The starting design is a minibinder with two helices and a loop at its N-terminus, set against a molybdopterin-binding protein from Longimicrobium.

Target: MLRYLVCAAALVFAAHAPVHAQAADTAAMLELVPLSGAPIRIGAAEWARLPRDTVQAADAGGANHGPIRGAYAGVAVRALLTRMGVPAGPAVRGEVLRFYVVAEASDGYRVIFSVAELDPGISDSSVIVADARDGQPLSAQEGPLRLMSTRDKRPGRWVRNLTRLSVHRTP

Starting design: MNDPPREFDSLEELLEYKRRYIEALLRAASSPDVSARQKRRYLRLHDARIAYYFERFLERERRR

This is the structural model for those sequences.
């Protein structure tokens, strides 16, 4: 009875939502969760306007995956960190060295990157959220968004169907 | 093949890019492993990208 009443109350509350809330929100291409504050939903229109980078991926494949090769293009993770208010360059010091990013796929698969390894002033690393491979949309097996890191020698952190990036701090 | 330029030089080039992109999209959307949610994400990405390039083309033409 209590669970039913809570569900009914939630439905009634949602039915009274403002017209603006009903009309405005399309599904996000990517959700960004900063260390503090509200989640940021990057819609497709904003995504299309973000600066793009290209990285060259080459992996011969292995026992558990086929080869991955191509020019991947998309948005630099550093730019997404900036959108989330994560310090950059010389400011990546002290407490900021305790920050890490969780990259999450639609199926719940998760990997991590330290903020330090994502900063070009500390690590010679190129990490993007790709939306294209060789000028075409990503295949269904990868896309629509895939995290790509050219410094990784194996593709385990190249998260397929990426839906969320969140910033955390070690205890 | 490289990612397209930030601006296309002609409407013909932009329309050709649109045609090729939608063909690739249809191949991805036809995969049996693609959920309805993923198909919608692909469609939104395509629509927004093409709209962005048309707006940039129109802005460039106005400056001429």
């Amino acid at each position: 009875m209590l669970r039913y009443l809570v569900c009914a109350a939630a439905l009634v509350f949602a039915a009274h939502a403002p017209v603006h809330a009903q009309a405005a929100d399309t599904a996000a291409m990517l959700e960004l969760v900063p260390l503090s504050g509200a989640p940021i939903r990057i819609g497709a229109a904003e995504w299309a306007r973000l600066p793009r980078d290209t990285v060259q991926a080459a992996d011969a494949g292995g026992a558990n995956h086929g080869p991955i090769r191509g020019a991947y293009a998309g948005v630099a993770v550093r730019a997404l960190l900036t959108r989330m208010g994560v310090p950059a360059g010389p400011a990546v010091r002290g407490e900021v060295l305790r920050f890490y990013v969780v990259a999450e796929a639609s199926d719940g698969y998760r990997v991590i990157f330290s903020v330090a390894e994502l900063d070009p002033g500390i690590s010679d690393s190129s990490v993007i959220v790709a939306d294209a491979r060789d000028g075409q949309p990503l295949s269904a097996q990868e896309g629509p968004l895939r995290l790509m890191s050219t410094r990784d020698k194996r593709p385990g952190r190249w998260v397929r169907n990426l839906t969320r990036l969140s910033v955390h701090r070690t205890p | 093949m490289n990612d397209p330029p930030r601006e296309f030089d002609s409407l013909e080039e932009l329309l050709e890019y649109k045609r090729r992109y939608i063909e690739a999209l249809l191949r991805a959307a036809s995969s049996p492993d693609v959920s309805a949610r993923q198909k919608r994400r692909y469609l939104r990405l395509h629509d927004a990208r093409i709209a962005y390039y048309f707006e940039r083309f129109l802005e460039r033409e106005r400056r001429r």

The binder's second helix makes most of the contacts. Its Q38, R41 and Y42 hydrogen-bond to the target's backbone, its L45 rests on target M29 and D131, and its R49 forms a salt bridge with that same aspartate. The first helix leans on target Q136 and P137, and binder D3 pairs with target R52.

Every structure here, and every gain, loss or tie, is computed rather than measured. Each step makes one or more substitutions in the baseline, the best design up to that point.

Binder A36, in the second helix, has no steady contact with the target. What's the likely effect of A to E at position 36?

Likely no real change in binding. The glutamate finds no partner either, so its charge probably just faces solvent. The baseline stays.

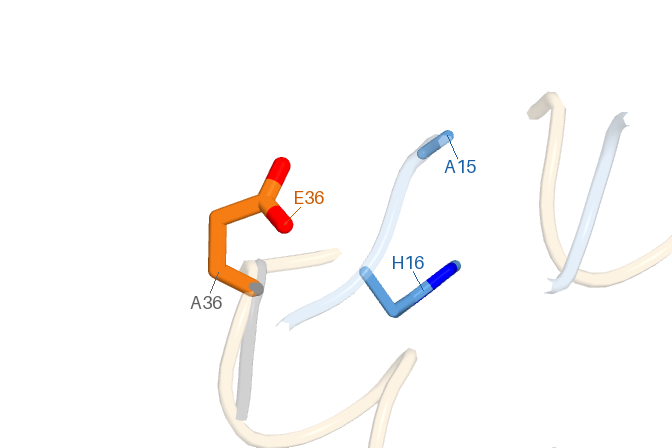
A to E at binder position 36 with target A15 and H16; close-ups show the old side chain in gray, the new one in orange and target residues in blue. Dashes in these pictures mark polar contacts in a single prediction; the text counts only contacts that most of the models share.

Binder Q38, in the second helix, hydrogen-bonds to the backbone of target G143 and lies against target N161. What's the binding verdict on Q to W at position 38?

Unfavorable: much weaker predicted binding, and the substitution is dropped. The variant has no reliable placement on the target. A bulky, rigid indole probably cannot fit where the slender amide reaches the backbone.

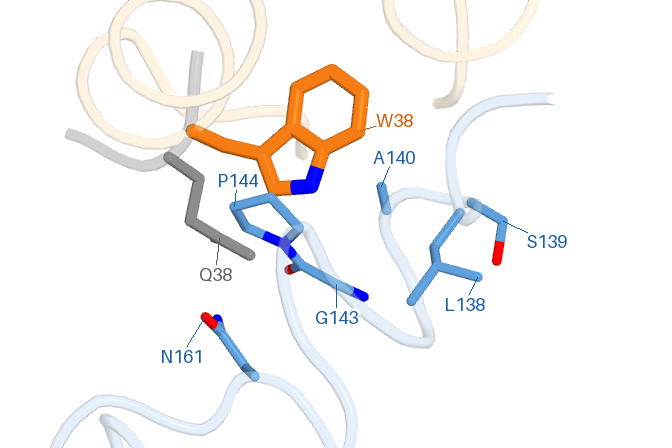
Q to W at binder position 38, with target L138 to A140, G143, P144 and N161.

Binder R41, one turn along, hydrogen-bonds to target N161 and the backbone of M29 and L162, and touches target M29 and P144. If R to Q at position 41 went into the binder, would the complex be more or less stable?

More stable, by prediction, and this becomes the baseline. Glutamine keeps the M29 bond and both packing contacts while giving up the other bonds. Binder Q38 gains a bond to the backbone of target A140, and binder Y42 trades contact with target G143 for P137 and A140. The shorter, neutral side chain may let its neighbors settle closer.

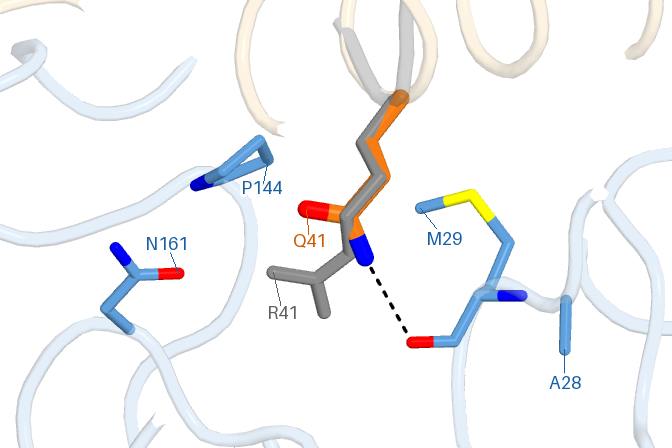
R to Q at binder position 41, with target A28, M29, P144 and N161.

Binder S10 sits in the loop before the first helix, with no regular target contact. Does S to T at position 10 damage the interface?

Yes, binding likely suffers, so serine stays. Threonine makes no contact either, but the binder shifts, its D3 losing its packing on target R52 and its R44 leaving target A27. The branched side chain may disturb the start of the helix.

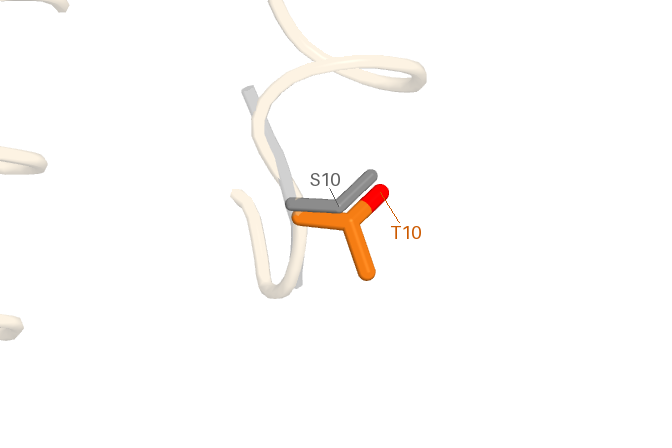
S to T at binder position 10, with no target residue close enough to draw.

Binder Y17, in the first helix, only grazes target G135. Binder Y42, in the second, lies on target P137, L138, A140 and P144 and hydrogen-bonds to the backbone of L138, S139 and A140. Does a variant with Y to L at position 17 and Y to F at position 42 enhance binding?

No, it is predicted to reduce binding sharply, and both are discarded. No dependable bound arrangement emerges. Phenylalanine lacks the hydroxyl that bonds to the target's loop, a plausible cause, but the change at 17 could also be responsible.

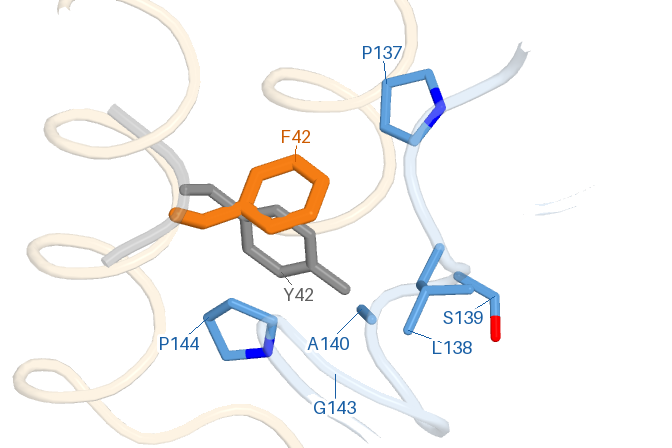
Y to F at binder position 42, with target P137 to A140, G143 and P144.

Binder P5, in the N-terminal loop, has no lasting hold on the target. What's the likely effect of P to H at position 5?

Likely a loss in binding, leaving the baseline as it is. Histidine bonds to the backbone of target L50 and rests on target R52, but binder D3 loses its hydrogen bonds to target T54. In this setting the new contacts may not repay what the loop gives up.

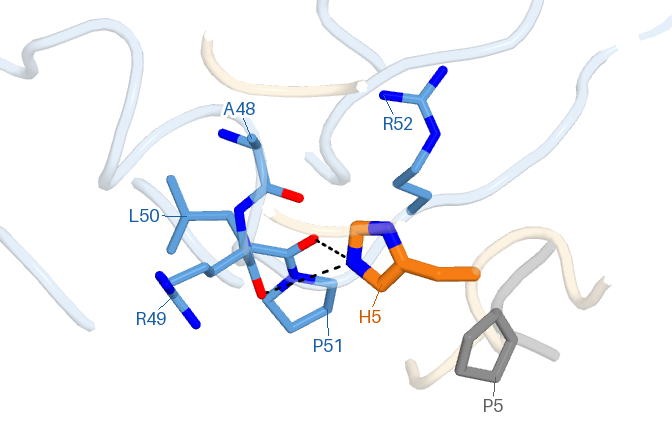
P to H at binder position 5, with target A48 to R52.

Binder P4, in the same loop, also lacks a steady contact. What's the binding verdict on P to G at position 4?

Unfavorable: weaker predicted binding, so proline remains. Glycine adds no contact, and binder D3 stops packing against target R52 and D53. Replacing a rigid residue with a flexible one may loosen the loop as it lies here.

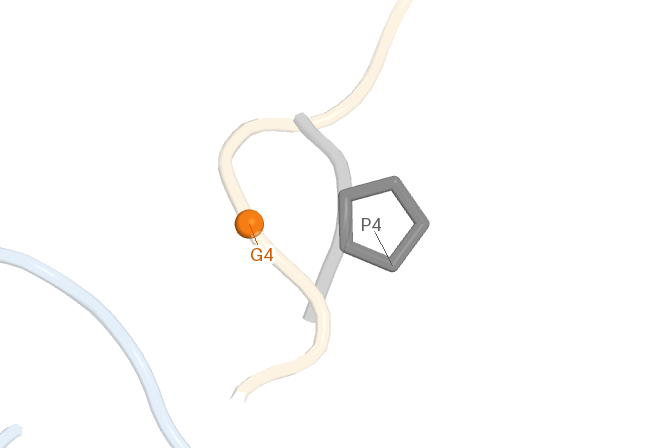
P to G at binder position 4, with no target residue close enough to draw.

Binder F57, late in the second helix, does not consistently touch the target. With F to V at position 57, would the complex be more or less stable?

Much less stable, by prediction, and valine is not kept. It makes no contact, yet the binder moves, and its D3 exchanges a backbone bond and packing with target R52 for a salt bridge. The large ring may support the binder's own fold.

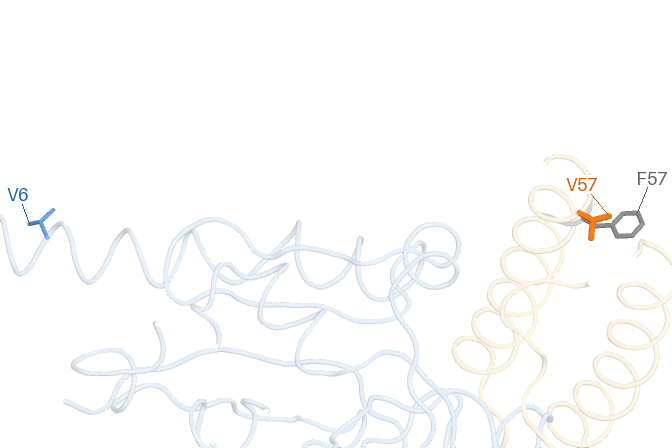
F to V at binder position 57, with target V6.

Binder A24, in the first helix, nestles against target Q136 and P137. Does A to S at position 24 damage the interface?

Yes, binding likely suffers, and alanine stays. Serine still touches P137 and now hydrogen-bonds to Q136, while new bonds appear elsewhere, including binder R37 to target S106. These contacts do not explain the loss. Possibly a hydroxyl is costly to bury here, or serine weakens the helix.

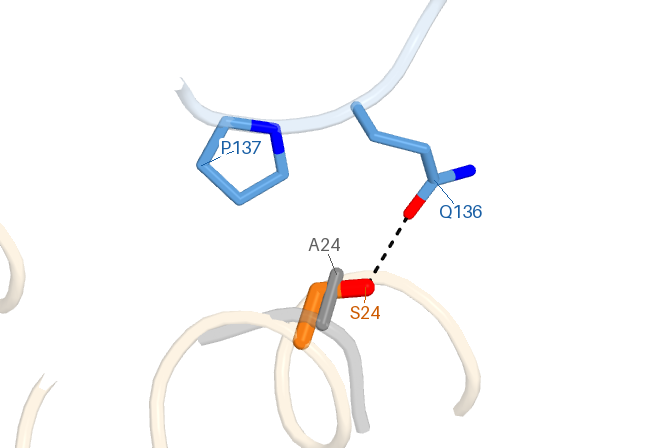
A to S at binder position 24, with target Q136 and P137.

Binder Y42 still packs along the target loop from P137 to P144 and bonds to its backbone. Does Y to I at position 42 enhance binding?

No, predicted binding falls steeply, and tyrosine is retained. The variant cannot be placed with confidence. Isoleucine is short and branched, with no polar tip, so this lone substitution suggests that hydrophobicity is not enough here.

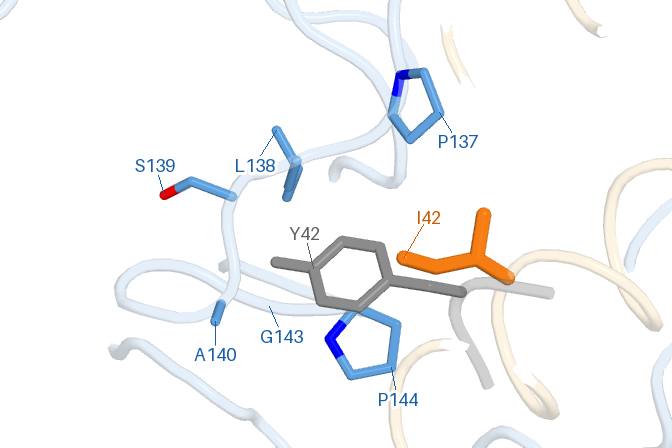
Y to I at binder position 42, with target P137 to A140, G143 and P144.

One turn beyond Y42 and its hold on that loop, binder L45 rests on target M29 and D131. What's the likely effect of Y to N at position 42 together with L to N at position 45?

Likely a large loss in binding, and neither is carried forward. The model finds no convincing way to dock the variant. Asparagine may be too short to reach the backbone from 42 and too polar to replace leucine at 45, but their shares cannot be separated.

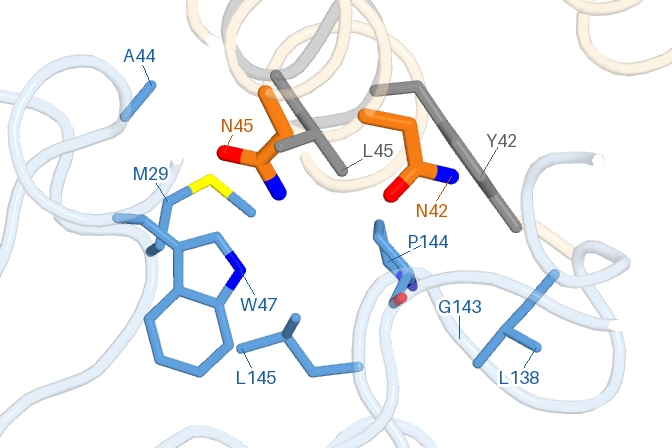
Y to N at binder position 42 and L to N at 45, with target M29, A44, W47, L138 and G143 to L145.

Binder R62, near the end of the second helix, has no steady target partner. What's the binding verdict on R to H at position 62?

Unfavorable: far weaker predicted binding, so arginine stays. Histidine has no partner either, while binder Q41 loses its packing on target M29 and binder D3 its bond to the backbone of target T54. These distant changes do not readily account for so large a loss.

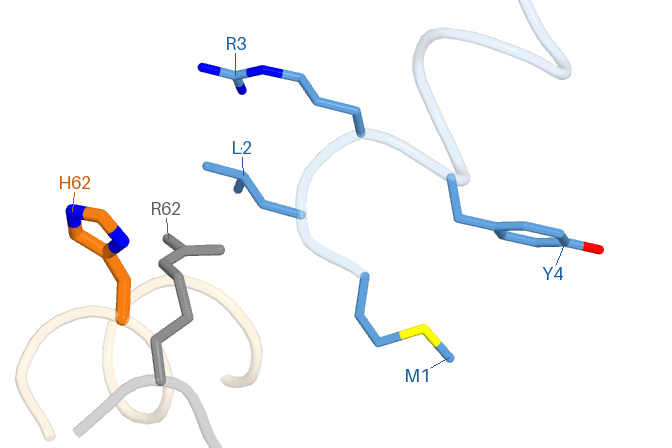
R to H at binder position 62, with target M1 to Y4.

Binder Q41 bonds to the backbone of target M29 and packs against M29 and P144. If Q to D at position 41 went in, would the complex be more or less stable?

Much less stable in the model, and glutamine remains. Aspartate keeps only the P144 contact. Arginine and glutamine can both donate a hydrogen bond to a backbone carbonyl, whereas the shorter, negatively charged aspartate cannot, which probably explains the difference.

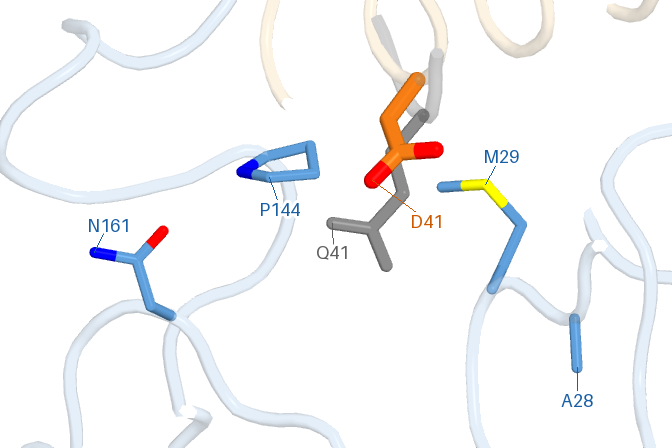
Q to D at binder position 41, with target A28, M29, P144 and N161.

Binder F57 still has no regular contact with the target. Does F to L at position 57 damage the interface?

Yes, binding likely suffers badly, and the baseline is unchanged. Leucine makes no contact, and binder D3 again swaps its backbone bond with target R52 for a salt bridge. Leucine suits helices better than valine does, so the loss with both points toward a need for the ring's size or shape.

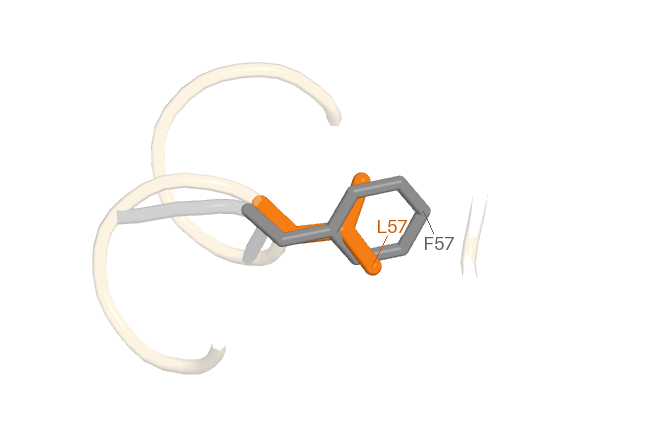
F to L at binder position 57, with no target residue close enough to draw.

Binder P5 has no steady contact, and binder A28, in the first helix, just brushes target L138 and A140. Does P to H at position 5 combined with A to I at position 28 enhance binding?

Yes, it is predicted to enhance binding, and both enter the baseline. Histidine again engages target L50 and R52, and isoleucine packs onto target P137. The binder shifts, its Q38 bonding to target N161 and its D3 releasing target R52. Histidine alone was unfavorable, so the added nonpolar contact probably matters, though isoleucine is not tested alone and the two may cooperate.

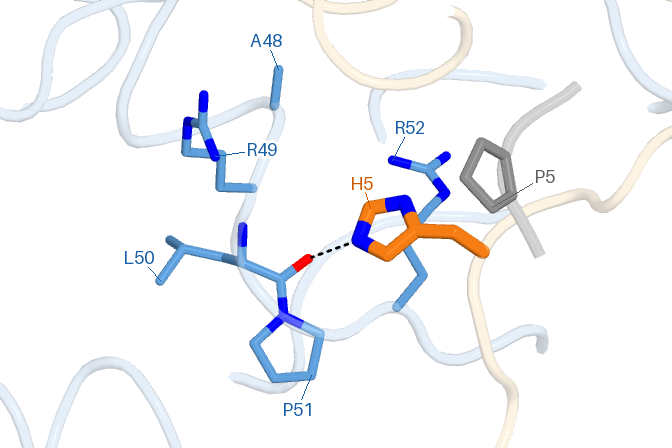
P to H at binder position 5, with target A48 to R52.

Binder Y52, in the second helix, lies against target R49. What's the likely effect of Y to F at position 52?

Likely no real change in binding, so tyrosine stays. Phenylalanine makes the same contact, suggesting that the ring does the work and the hydroxyl adds little.

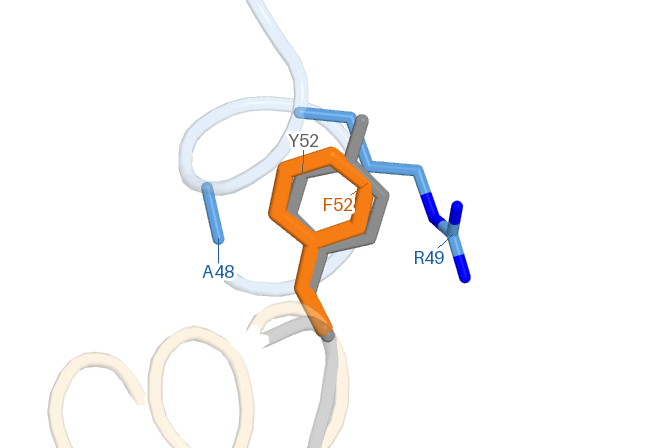
Y to F at binder position 52, with target A48 and R49.

Binder M1, at the tip of the loop, barely reaches target D53. Binder Y42 now packs on target P137, L138, G143 and P144, and still bonds to the backbone of L138 to A140. What's the binding verdict on M to S at position 1 with Y to R at position 42?

Indifferent: no real change is predicted, and neither is adopted. Serine makes no steady contact. Arginine bonds to the backbone of target L138, S139 and G143 and packs on P144, although binder Q38 loses its backbone bonds. Unlike the other replacements at 42, arginine shares tyrosine's long reach and hydrogen-bond-donating tip, which may let it stand in, at least in this pairing.

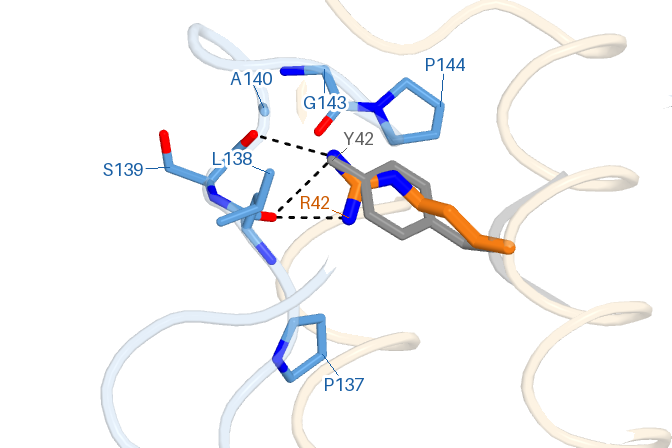
Y to R at binder position 42, with target P137 to A140, G143 and P144.

Binder P4, now next to H5, lightly touches target R52. With P to G at position 4, would the complex be more or less stable?

More stable, by prediction, and glycine joins the baseline. It too only skims R52, but binder D3 regains its backbone-to-backbone bond with that residue. The same substitution was unfavorable earlier. With H5 now holding the loop against the target, flexibility may help D3 align instead of letting it drift.

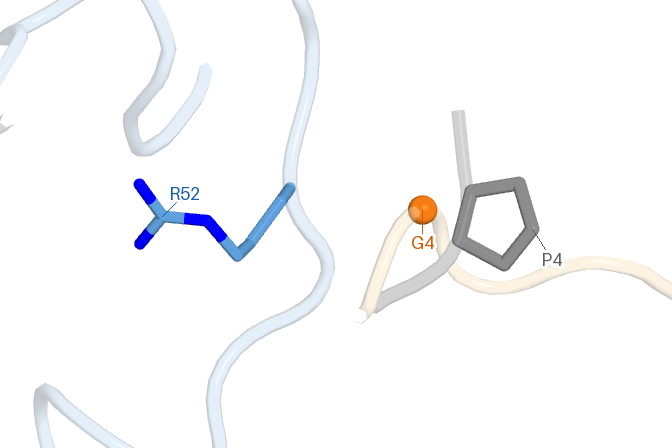
P to G at binder position 4, with target R52.

Binder A36 remains without a steady target contact. Does A to E at position 36 damage the interface of this baseline?

No, binding likely holds, and with no gain alanine stays. Glutamate again finds no partner, and binder R44 loses its contact with target A27 at no evident cost.

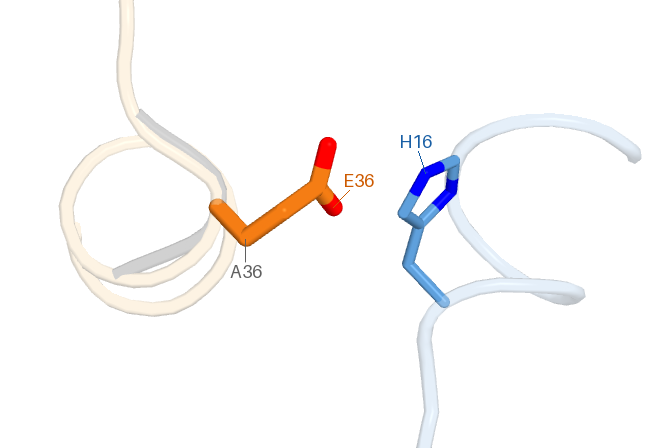
A to E at binder position 36, with target H16.

The best design overall carries P to G at position 4, P to H at 5, A to I at 28 and R to Q at 41. It is predicted to bind far better than the start, with a confidently modelled interface.

Final design: MNDGHREFDSLEELLEYKRRYIEALLRIASSPDVSARQKRQYLRLHDARIAYYFERFLERERRR

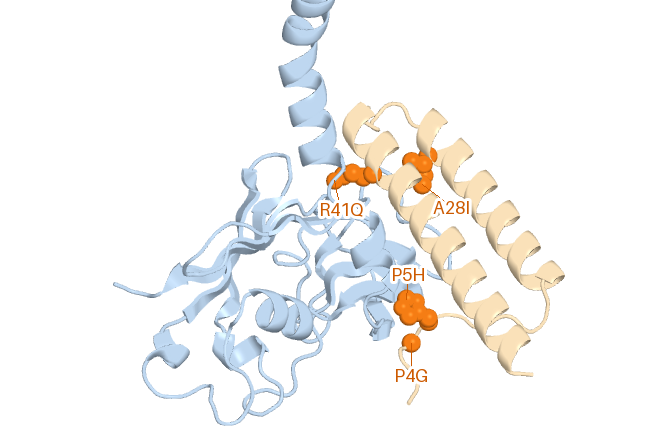
The final complex, with the target in pale blue, the binder in pale orange and the side chains that differ from the start as orange spheres.

The predictions favor a binder that grips the backbone of the target loop from P137 to P144. Binder position 42 appears to need a long side chain with a hydrogen-bond donor, tyrosine or possibly arginine. Glutamine suits 38, where it bonds to target A140, G143 and N161, and 41, where it finally bonds to the backbone of target A28. Binder Y21, A24, L25 and I28 give target P137 a largely nonpolar cover.

Farther along, binder L45 packs on target M29, W47 and D131, and binder R49 pairs with D131. Target R49 meets an aromatic ring at binder position 52 and a salt bridge from binder E55. In the N-terminal loop, histidine at 5 is favored in the company of isoleucine at 28, and glycine at 4 once both are present.

The predictions argue against tryptophan at binder position 38, aspartate at 41, isoleucine at 42 and serine at 24. They also favor keeping binder S10, F57 and R62, since a residue with no steady target contact is not necessarily free to change.